# Side-chain swaps in a minibinder against GlcG

The target was protein GlcG from Oceanospirillales.

Target sequence: MKVRHCLTDKDVQSIANAARHFAQQHNWPVAIAIVDDGGHLLNLQRLEDAAPMTVEMATAKARTAALTRRPTQFYEELILGQGRLSFLATPMTGLLEGGLPIYVRDNVIGAIAVSGVSSAQDTQVAQSGIDALEQA

Starting binder: DEERREAARENFDEMRRFFRRLFRLFLREYRRLRRSGNGDGEELLRKAFKQFNYYYQLFKEHERWVRR

Co-folded model of the target and the binder:
Amino acid sequence: MKVRHCLTDKDVQSIANAARHFAQQHNWPVAIAIVDDGGHLLNLQRLEDAAPMTVEMATAKARTAALTRRPTQFYEELILGQGRLSFLATPMTGLLEGGLPIYVRDNVIGAIAVSGVSSAQDTQVAQSGIDALEQA
Amino acid sequence: DEERREAARENFDEMRRFFRRLFRLFLREYRRLRRSGNGDGEELLRKAFKQFNYYYQLFKEHERWVRR
């Protein structure tokens, strides 16, 4: 049997608080989702004025990032850039940019995703949460 | 408040462009597969369209929300 790292409740709160703070400083109305390495929800925030759809989008993108071990932008580029429509027939749903894996060394221990502003801005919020964990 | 609305509008503009491009890809692929008689390819396209339609309906609900 292998031993693996996982996100603790304290880790999740640090990530969530940093991402929330970053989005609030920019006045960006987003939803922020954090999942474990199996794609199960650990934390979800819907900031003021974030559209209702952002909750489902953030959750789906976080799960896809965790399960595939890749930023969700990879799949968006395969679908739009290469016409690989068959990826939409898979059970994965969060195939748009804004979801990022969380690593410890070379292992994915979870993911964070953001939805509600531009794809680049969503990714910035997600990265700010990851950065807070690494600085701890 | 106005900055938050502006940021949210940018998101919907990106999503609208995404769905428009994706729909055109579906139409092109549907025509190609129908001409070829590729039943396995048609089944995969149908599954992909079901997923596309699910997200498109959510986007339409959000579009109505933002127009307020």
């Amino acid at each position: 049997m292998k031993v693996r790292h996982c996100l603790t409740d304290k880790d999740v709160q640090s990530i969530a608080n940093a991402a929330r703070h970053f989005a609030q400083q920019h006045n960006w109305p987003v939803a922020i989702a954090i999942v474990d390495d199996g794609g199960h929800l650990l934390n979800l925030q819907r900031l003021e004025d974030a559209a209702p759809m952002t909750v489902e989008m953030a959750t789906a993108k976080a799960r896809t990032a965790a399960l595939t071990r890749r930023p969700t932008q990879f799949y968006e580029e395969l679908i739009l850039g290469q016409g690989r429509l068959s990826f939409l027939a898979t059970p994965m749903t969060g195939l748009l940019e804004g979801g990022l894996p969380i690593y410890v060394r070379d292992n994915v221990i979870g993911a964070i995703a953001v939805s509600g502003v531009s794809s680049a801005q969503d990714t910035q919020v997600a990265q700010s949460g990851i950065d807070a964990l690494e600085q701890a | 408040d106005e900055e938050r609305r502006e940021a949210a509008r940018e998101n919907f503009d990106e999503m609208r462009r995404f769905f428009r491009r994706l729909f055109r890809l579906f139409l092109r692929e549907y025509r190609r597969l129908r001409r070829s008689g590729n039943g396995d390819g048609e089944e995969l396209l149908r599954k992909a369209f079901k997923q596309f339609n699910y997200y498109y309906q959510l986007f339409k609900e959000h579009e109505r929300w933002v127009r307020r």

All structures and effects described here came from computational prediction, not from measurement.

## Round 1: Phe26Tyr and Tyr54Glu

Binder Phe26 rested against target Leu85 and Leu88, while binder Tyr54 hydrogen-bonded to target Glu56. With both swapped, predicted affinity was essentially unchanged, and the starting design remained the current lead. Tyr26 only grazed Leu85 and Glu54 found no steady partner, suggesting that neither original contact was essential at this stage.

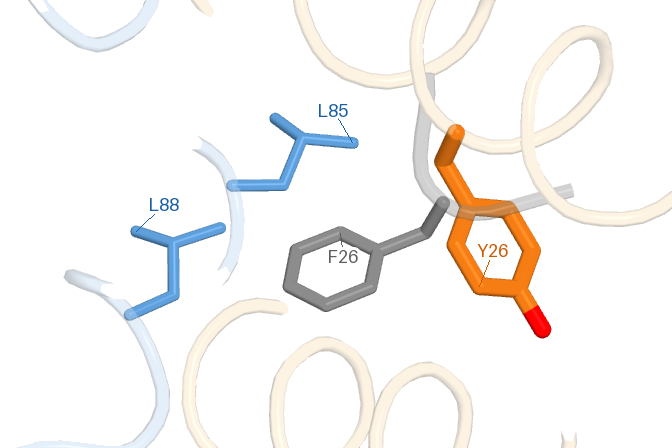
Phe26Tyr beside target Leu85 and Leu88, with the old side chain gray, the new one orange and target residues blue. These views use one predicted model apiece and draw its polar contacts as dashes; only those that persist from model to model count as bonds in the text.

## Round 2: Asp1Asn and Asn11Glu

Binder Asp1 brushed target Asn27 and Asp49, and Asn11 lay against the target's Gly116 and Val117. The pair was predicted to bind about as well as the current lead and was not kept. Glu11 added a hydrogen bond to the Gly116 backbone, perhaps offset by the cost of desolvating its charge.

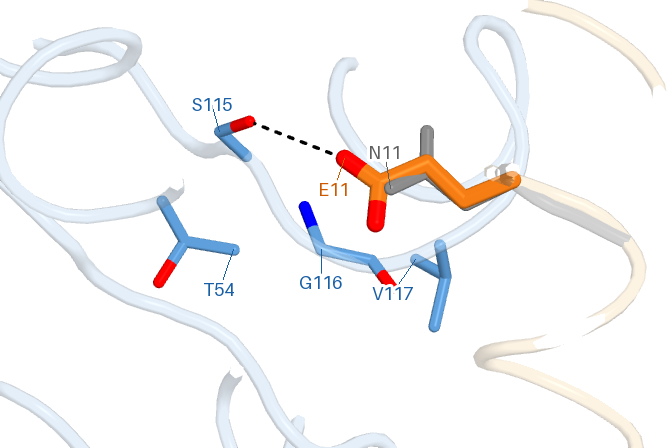
Asn11Glu near target Ser115, Gly116 and Val117.

## Round 3: Arg4Lys and Leu25Met

Binder Arg4 formed a salt bridge with target Asp49, hydrogen-bonded to Asn27 and touched Pro29, while binder Leu25 met target Leu85. Predicted affinity held level, so the current lead stayed. Lys4 preserved the salt bridge but lost the hydrogen bond, and Met25 additionally reached target Leu80 and Gly83. Both swaps conserved the chemistry, which may explain their tolerance.

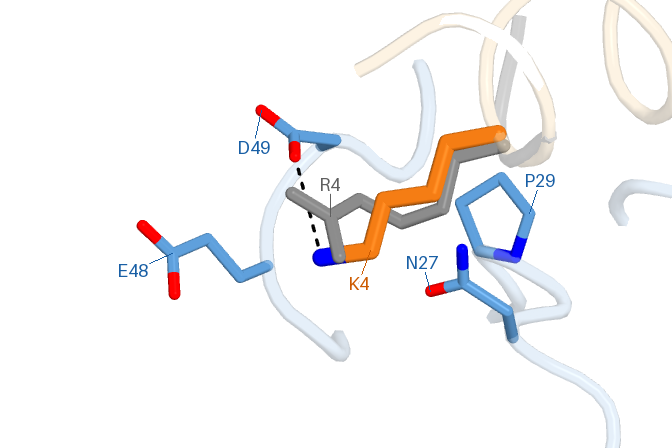
Arg4Lys among target Asn27, Pro29, Glu48 and Asp49.

## Round 4: Leu25Phe and Ala48Gln

Binder Leu25 and Ala48 sat against target Leu85 and Leu88, respectively. Enlarging both was predicted to destabilize the complex, and the swaps were dropped. No reliable binding pose emerged, so crowding at this hydrophobic patch is only a guess at the cause.

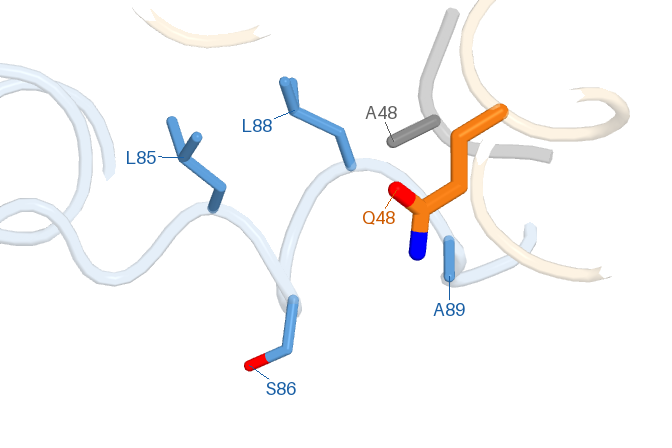
Ala48Gln with target Leu85, Leu88 and Ala89.

## Round 5: Gln51Glu and Tyr55Gln

On the binder's second helix, Gln51 contacted target Leu88 and Thr93. Tyr55 touched target Met57 and Thr93, hydrogen-bonding to the latter's backbone. Predicted affinity hardly moved, and neither swap was retained. Glu51 kept only a faint contact with Leu88, Gln55 disengaged, and binder Tyr54 lost its hydrogen bond. The original arrangement apparently contributed little overall.

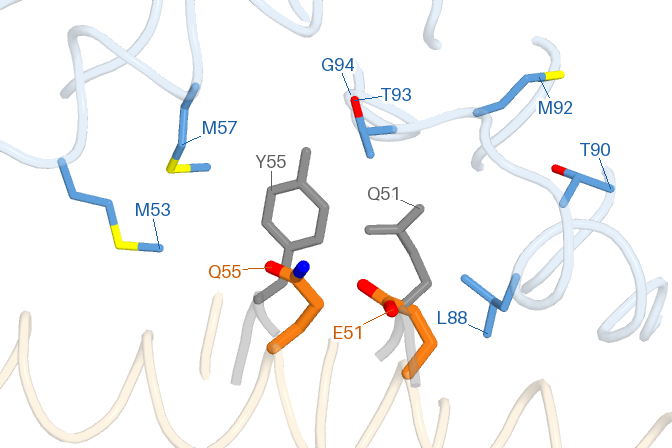
Gln51Glu and Tyr55Gln facing target Met57, Leu88 and Thr93.

## Round 6: Phe18Ile and Tyr55Phe

Binder Phe18, on the first helix, leaned on target Leu80 and Leu96, while Tyr55 sat at target Met57 and Thr93. Predicted affinity rose sharply, making this variant the current lead.

Both new residues kept those neighbors, although Phe55 lacked the hydrogen bond to Thr93. Binder Met15 shifted from target Met53 to Leu96. The smaller isoleucine may have let the helix settle, or removing the hydroxyl may have suited a greasy site, but the two contributions were not separated.

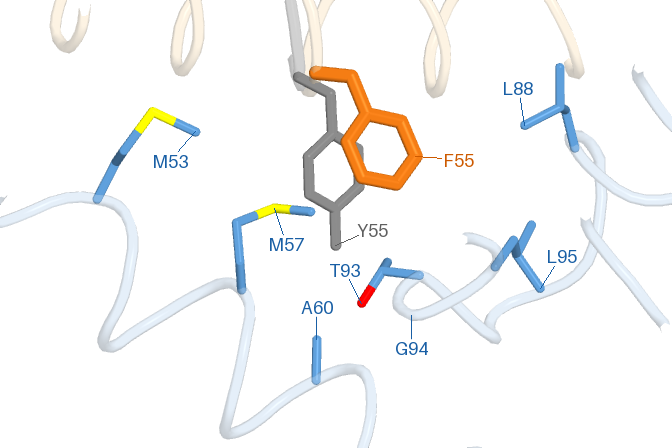
Tyr55Phe surrounded by target Met53, Met57, Ala60 and Thr93.

## Round 7: Leu25Gln and Glu29Met

Binder Leu25 now touched target Gly83 and Leu85, and Glu29 just reached that same leucine. This variant was predicted to bind worse and was set aside. Gln25 stayed on Leu85 and hydrogen-bonded to the target's Leu80 backbone, while Met29 made only glancing contacts. The new bond may not have repaid placing an amide beside a leucine.

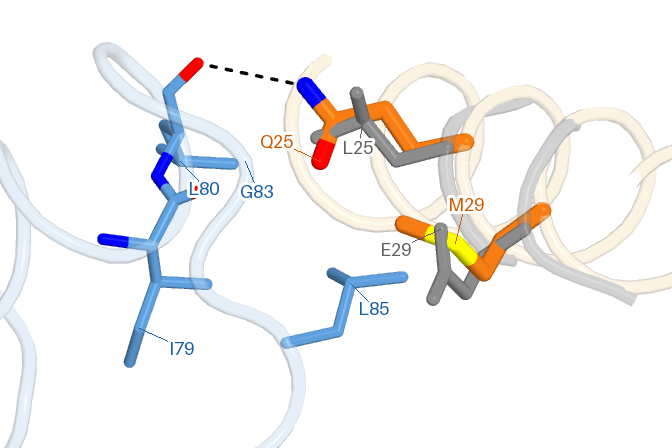
Leu25Gln and Glu29Met near target Leu80, Gly83 and Leu85.

## Round 8: Asp1Asn and Glu14Leu

Binder Asp1 hydrogen-bonded to target Asn27, and Glu14 to the side chain and backbone of target Ser119. The swaps left predicted binding much the same and were not adopted. Asn1 bonded through its backbone to target Asp49, and Leu14 lay against target Ser118, possibly an even exchange of contacts.

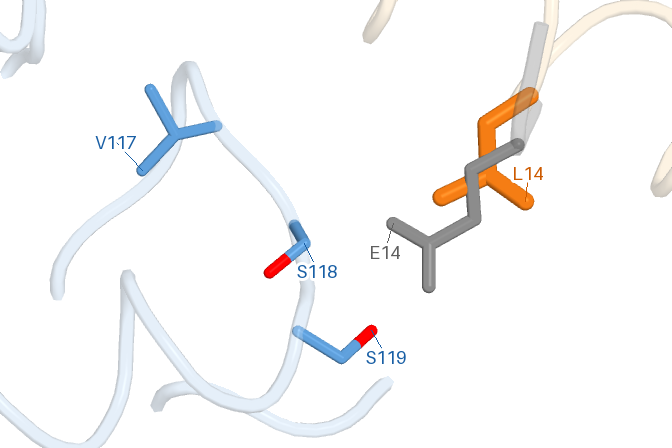
Glu14Leu alongside target Val117, Ser118 and Ser119.

## Round 9: Leu44Thr

Binder Leu44 contacted target Ser86 and Ala89. Threonine made no appreciable difference to predicted affinity, so leucine stayed. Thr44 touched only Ser86, implying that the contact with Ala89 mattered little.

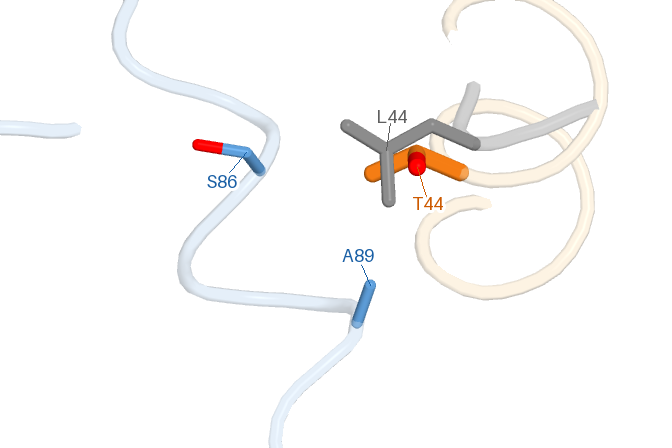
Leu44Thr next to target Ser86 and Ala89.

## Round 10: Arg4Thr and Trp65Ile

Binder Arg4 engaged target Asn27, Pro29 and Asp49, while Trp65 covered the target's loop from Ala50 to Pro52. Predicted affinity fell, and the current lead stood. Thr4 hydrogen-bonded to the Asn27 backbone but could not form the Asp49 salt bridge, and Ile65 made no lasting contact. Losing the charge, the broad ring or both could account for the decline.

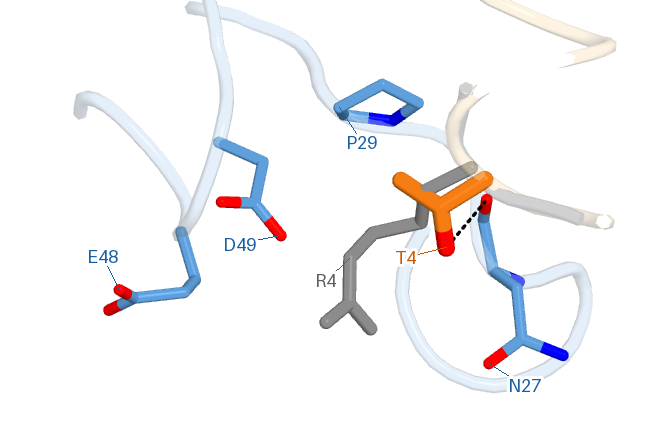
Arg4Thr with target Asn27, Pro29 and Asp49.

## Round 11: Phe55Trp

Binder Phe55 lay against target Met57 and Thr93. Tryptophan was predicted to stabilize the complex and was carried forward. Trp55 retained both partners and extended to target Glu56 and Ala60. This lone swap owned the gain, probably because the larger indole covered more of the target helix.

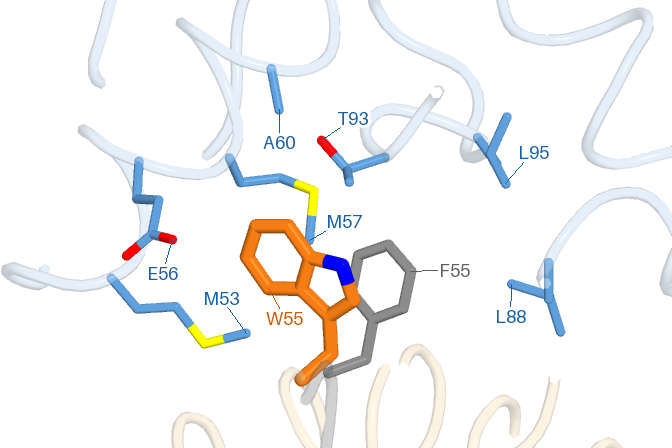
Phe55Trp against target Glu56, Met57, Ala60 and Thr93.

## Round 12: Ala8Gln

Binder Ala8 scarcely reached target Pro29 and Gly116. With glutamine there, predicted affinity was about the same, and alanine remained. Gln8 pressed on Pro29 and hydrogen-bonded to the target's Asp49 backbone, but binder Asp1, Arg4 and Ala7 gave up contacts, plausibly cancelling the benefit.

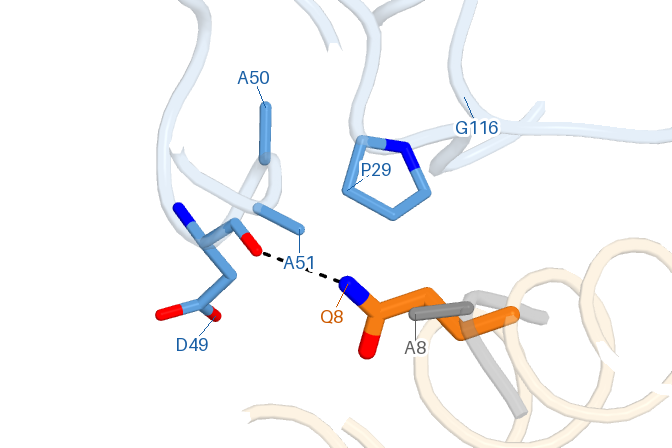
Ala8Gln near target Pro29, Asp49 and Gly116.

## Round 13: Tyr54Phe and Leu58Asp

Binder Tyr54 hydrogen-bonded to target Glu56, and Leu58 rested on target Met53. The variant was predicted to bind far worse and was discarded. Neither replacement held a steady contact, and binder Gln51 lost its bonds to the backbone of target Leu88 and Met92. Aspartate is the likelier culprit, since it put a negative charge near a methionine and a glutamate, though it was not tested alone.

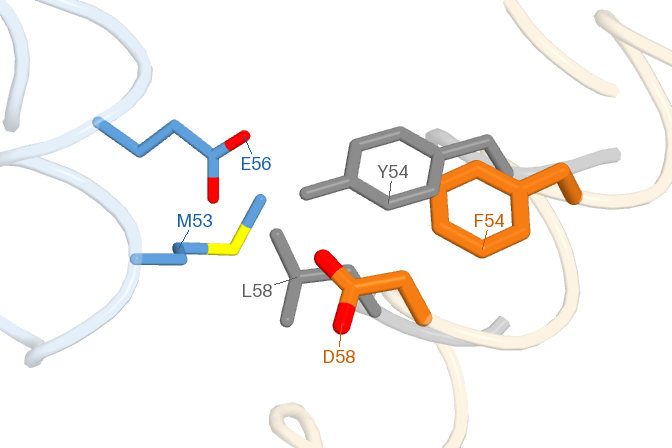
Tyr54Phe and Leu58Asp opposite target Met53 and Glu56.

## Round 14: Phe26Leu and His62Phe

Binder Phe26 touched target Leu85 and Leu88, while His62 met target Pro52 and Met53. Predicted affinity rose, and both swaps entered the current lead.

Leu26 kept only Leu85, and Phe62 moved to target Ala51. Elsewhere, binder Ile18 regained target Leu96, and binder Glu14 recovered a hydrogen bond to target Ser119. Better seating of the whole binder may explain the gain, which cannot be assigned to either swap.

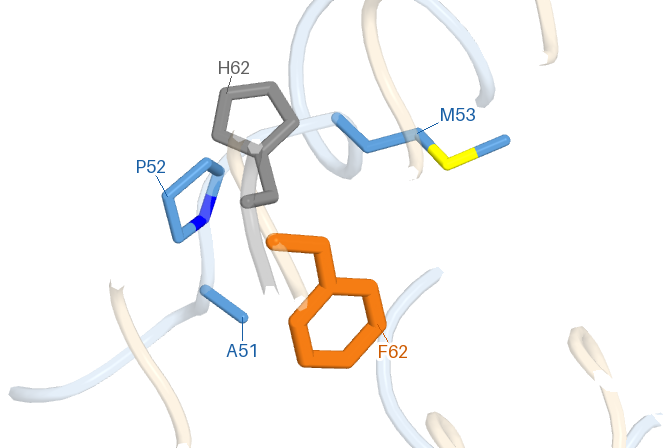
His62Phe beside target Ala51, Pro52 and Met53.

## Round 15: Ala8Gln

This swap recurred in the new background, where binder Ala8 still only skimmed target Pro29 and Gly116. This time predicted affinity fell, so alanine stayed. Gln8 made the same contacts as before, but binder Phe19 and Trp55 both lost target Met53. The extra bulk may have disturbed packing farther along the interface.

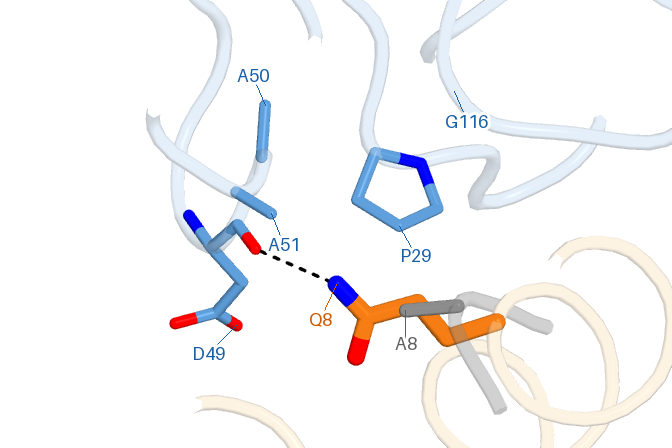
Ala8Gln with target Pro29, Asp49, Ala50 and Ala51.

## Round 16: Ala7Val

Binder Ala7 lay at the fringe of target Pro29, Gly116 and Val117. Valine was predicted to bind comparably and was not taken forward. It fitted more closely against Pro29 and Val117, while binder Glu14 lost its bond to the target's Ser119 backbone, perhaps balancing that gain.

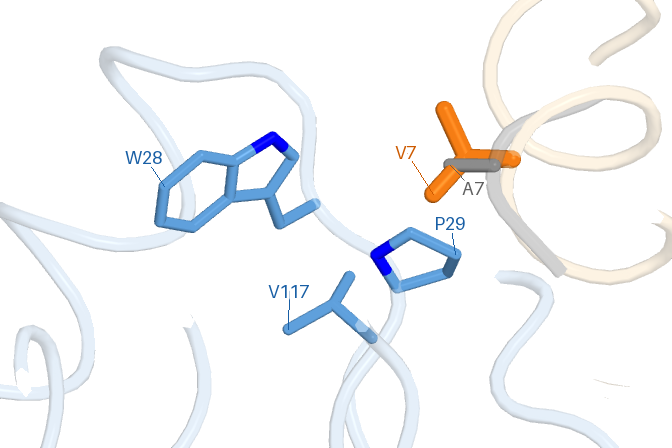
Ala7Val near target Trp28, Pro29 and Val117.

## Round 17: Tyr54Ala and Trp55Val

Binder Tyr54 bonded to target Glu56. Trp55 spanned target Met53, Glu56, Met57, Ala60 and Thr93, and by now hydrogen-bonded to the Thr93 backbone. Shrinking both was predicted to destabilize the complex severely, leaving the current lead in place. The variant could not be positioned with confidence. Loss of aromatic surface is a plausible cause, consistent with round 11.

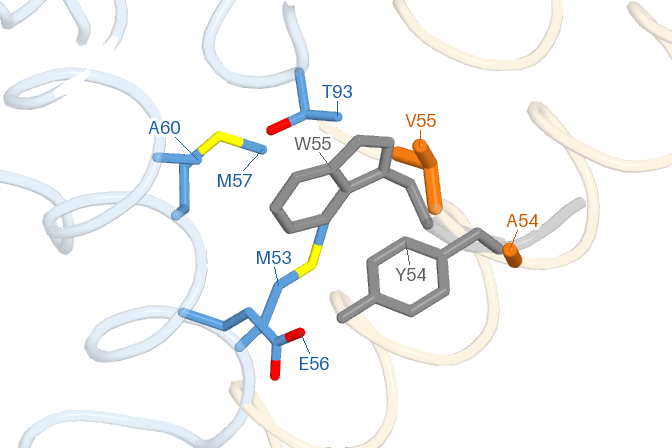
Tyr54Ala and Trp55Val overlaid on the earlier design's pose, with target Met53, Glu56, Met57 and Thr93.

## Round 18: Ile18Met

Binder Ile18 contacted target Leu80 and Leu96. Methionine lowered predicted affinity and was rejected. Met18 touched only Leu80, binder Met15 also lost Leu96, and binder Glu14 no longer bonded to target Ser119. Compact, branched isoleucine probably fitted these leucines better than a flexible chain did.

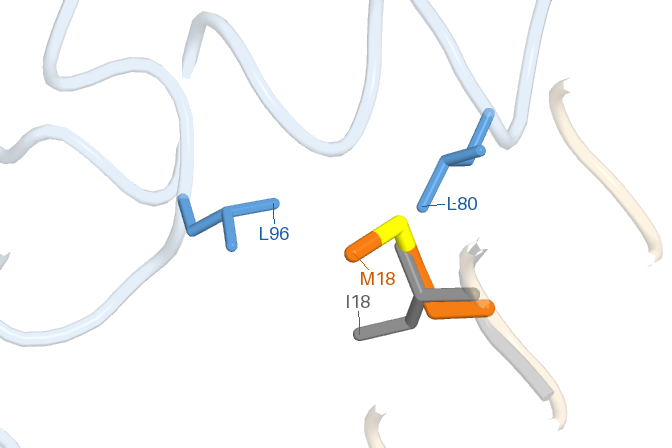
Ile18Met beside target Leu80 and Leu96.

## Round 19: Ala8Tyr

Binder Ala8 had only marginal contact with target Pro29 and Gly116. Predicted affinity fell steeply with tyrosine, which was not kept. Tyr8 met Pro29 and bonded to the target's Asp49 backbone, but binder Glu3 and Arg4 lost their hydrogen bonds to target Asn27. As with glutamine, a larger residue seemed to win local contacts at the expense of others.

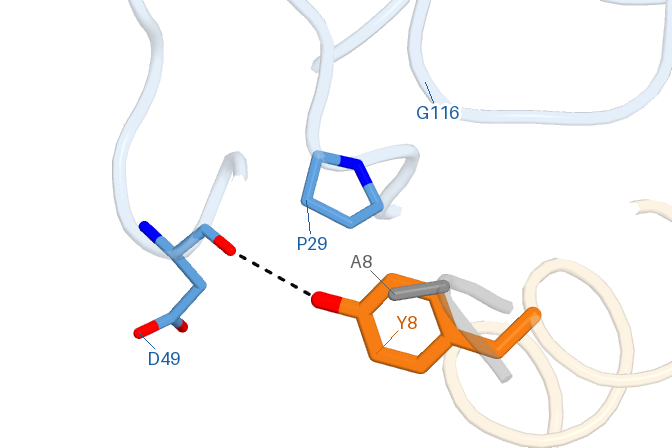
Ala8Tyr among target Pro29, Asp49 and Gly116.

## The final design and what GlcG wants

The best design came from round 14 and carried Phe18Ile, Phe26Leu, Tyr55Trp and His62Phe. It was predicted to bind far better than the starting binder, with a confidently modelled interface.

Final binder: DEERREAARENFDEMRRIFRRLFRLLLREYRRLRRSGNGDGEELLRKAFKQFNYWYQLFKEFERWVRR

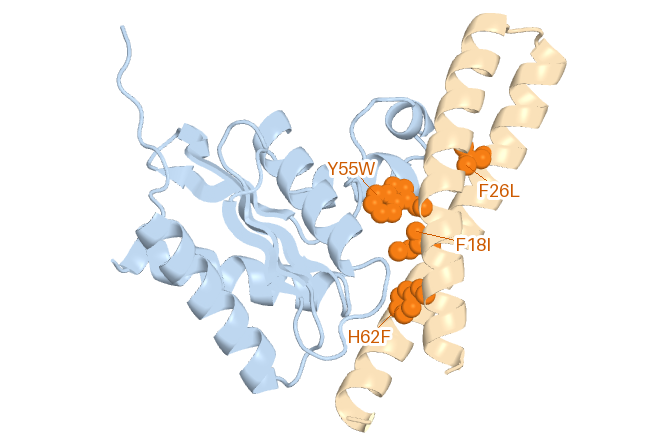
The final complex, with the target pale blue, the binder pale orange and the changed side chains as orange spheres.

The predictions favored a hydrophobic center with well-matched shapes. Single swaps gave the clearest evidence: tryptophan at binder position 55, against target Met57, Ala60 and Thr93, and isoleucine at 18, against target Leu80 and Leu96. Paired swaps more tentatively supported leucines at binder positions 25 and 26 by target Leu85, leucine at 58 by target Met53, and aromatic rings at 62 and 65 over the target's Ala51 loop.

Around that center, the favored design kept a positive charge at binder position 4 for target Asp49. Binder Glu14, Gln51 and Tyr54 supplied hydrogen bonds, although each was replaced in an earlier paired swap without a predicted penalty.

The predictions argued against bulk at binder position 8 and against shrinking 54 and 55 together. With less certainty, they disfavored aspartate at 58, glutamine at 25, and enlarging 25 and 48 at once. An added hydrogen bond did not reliably raise predicted affinity, especially when it cost contacts elsewhere.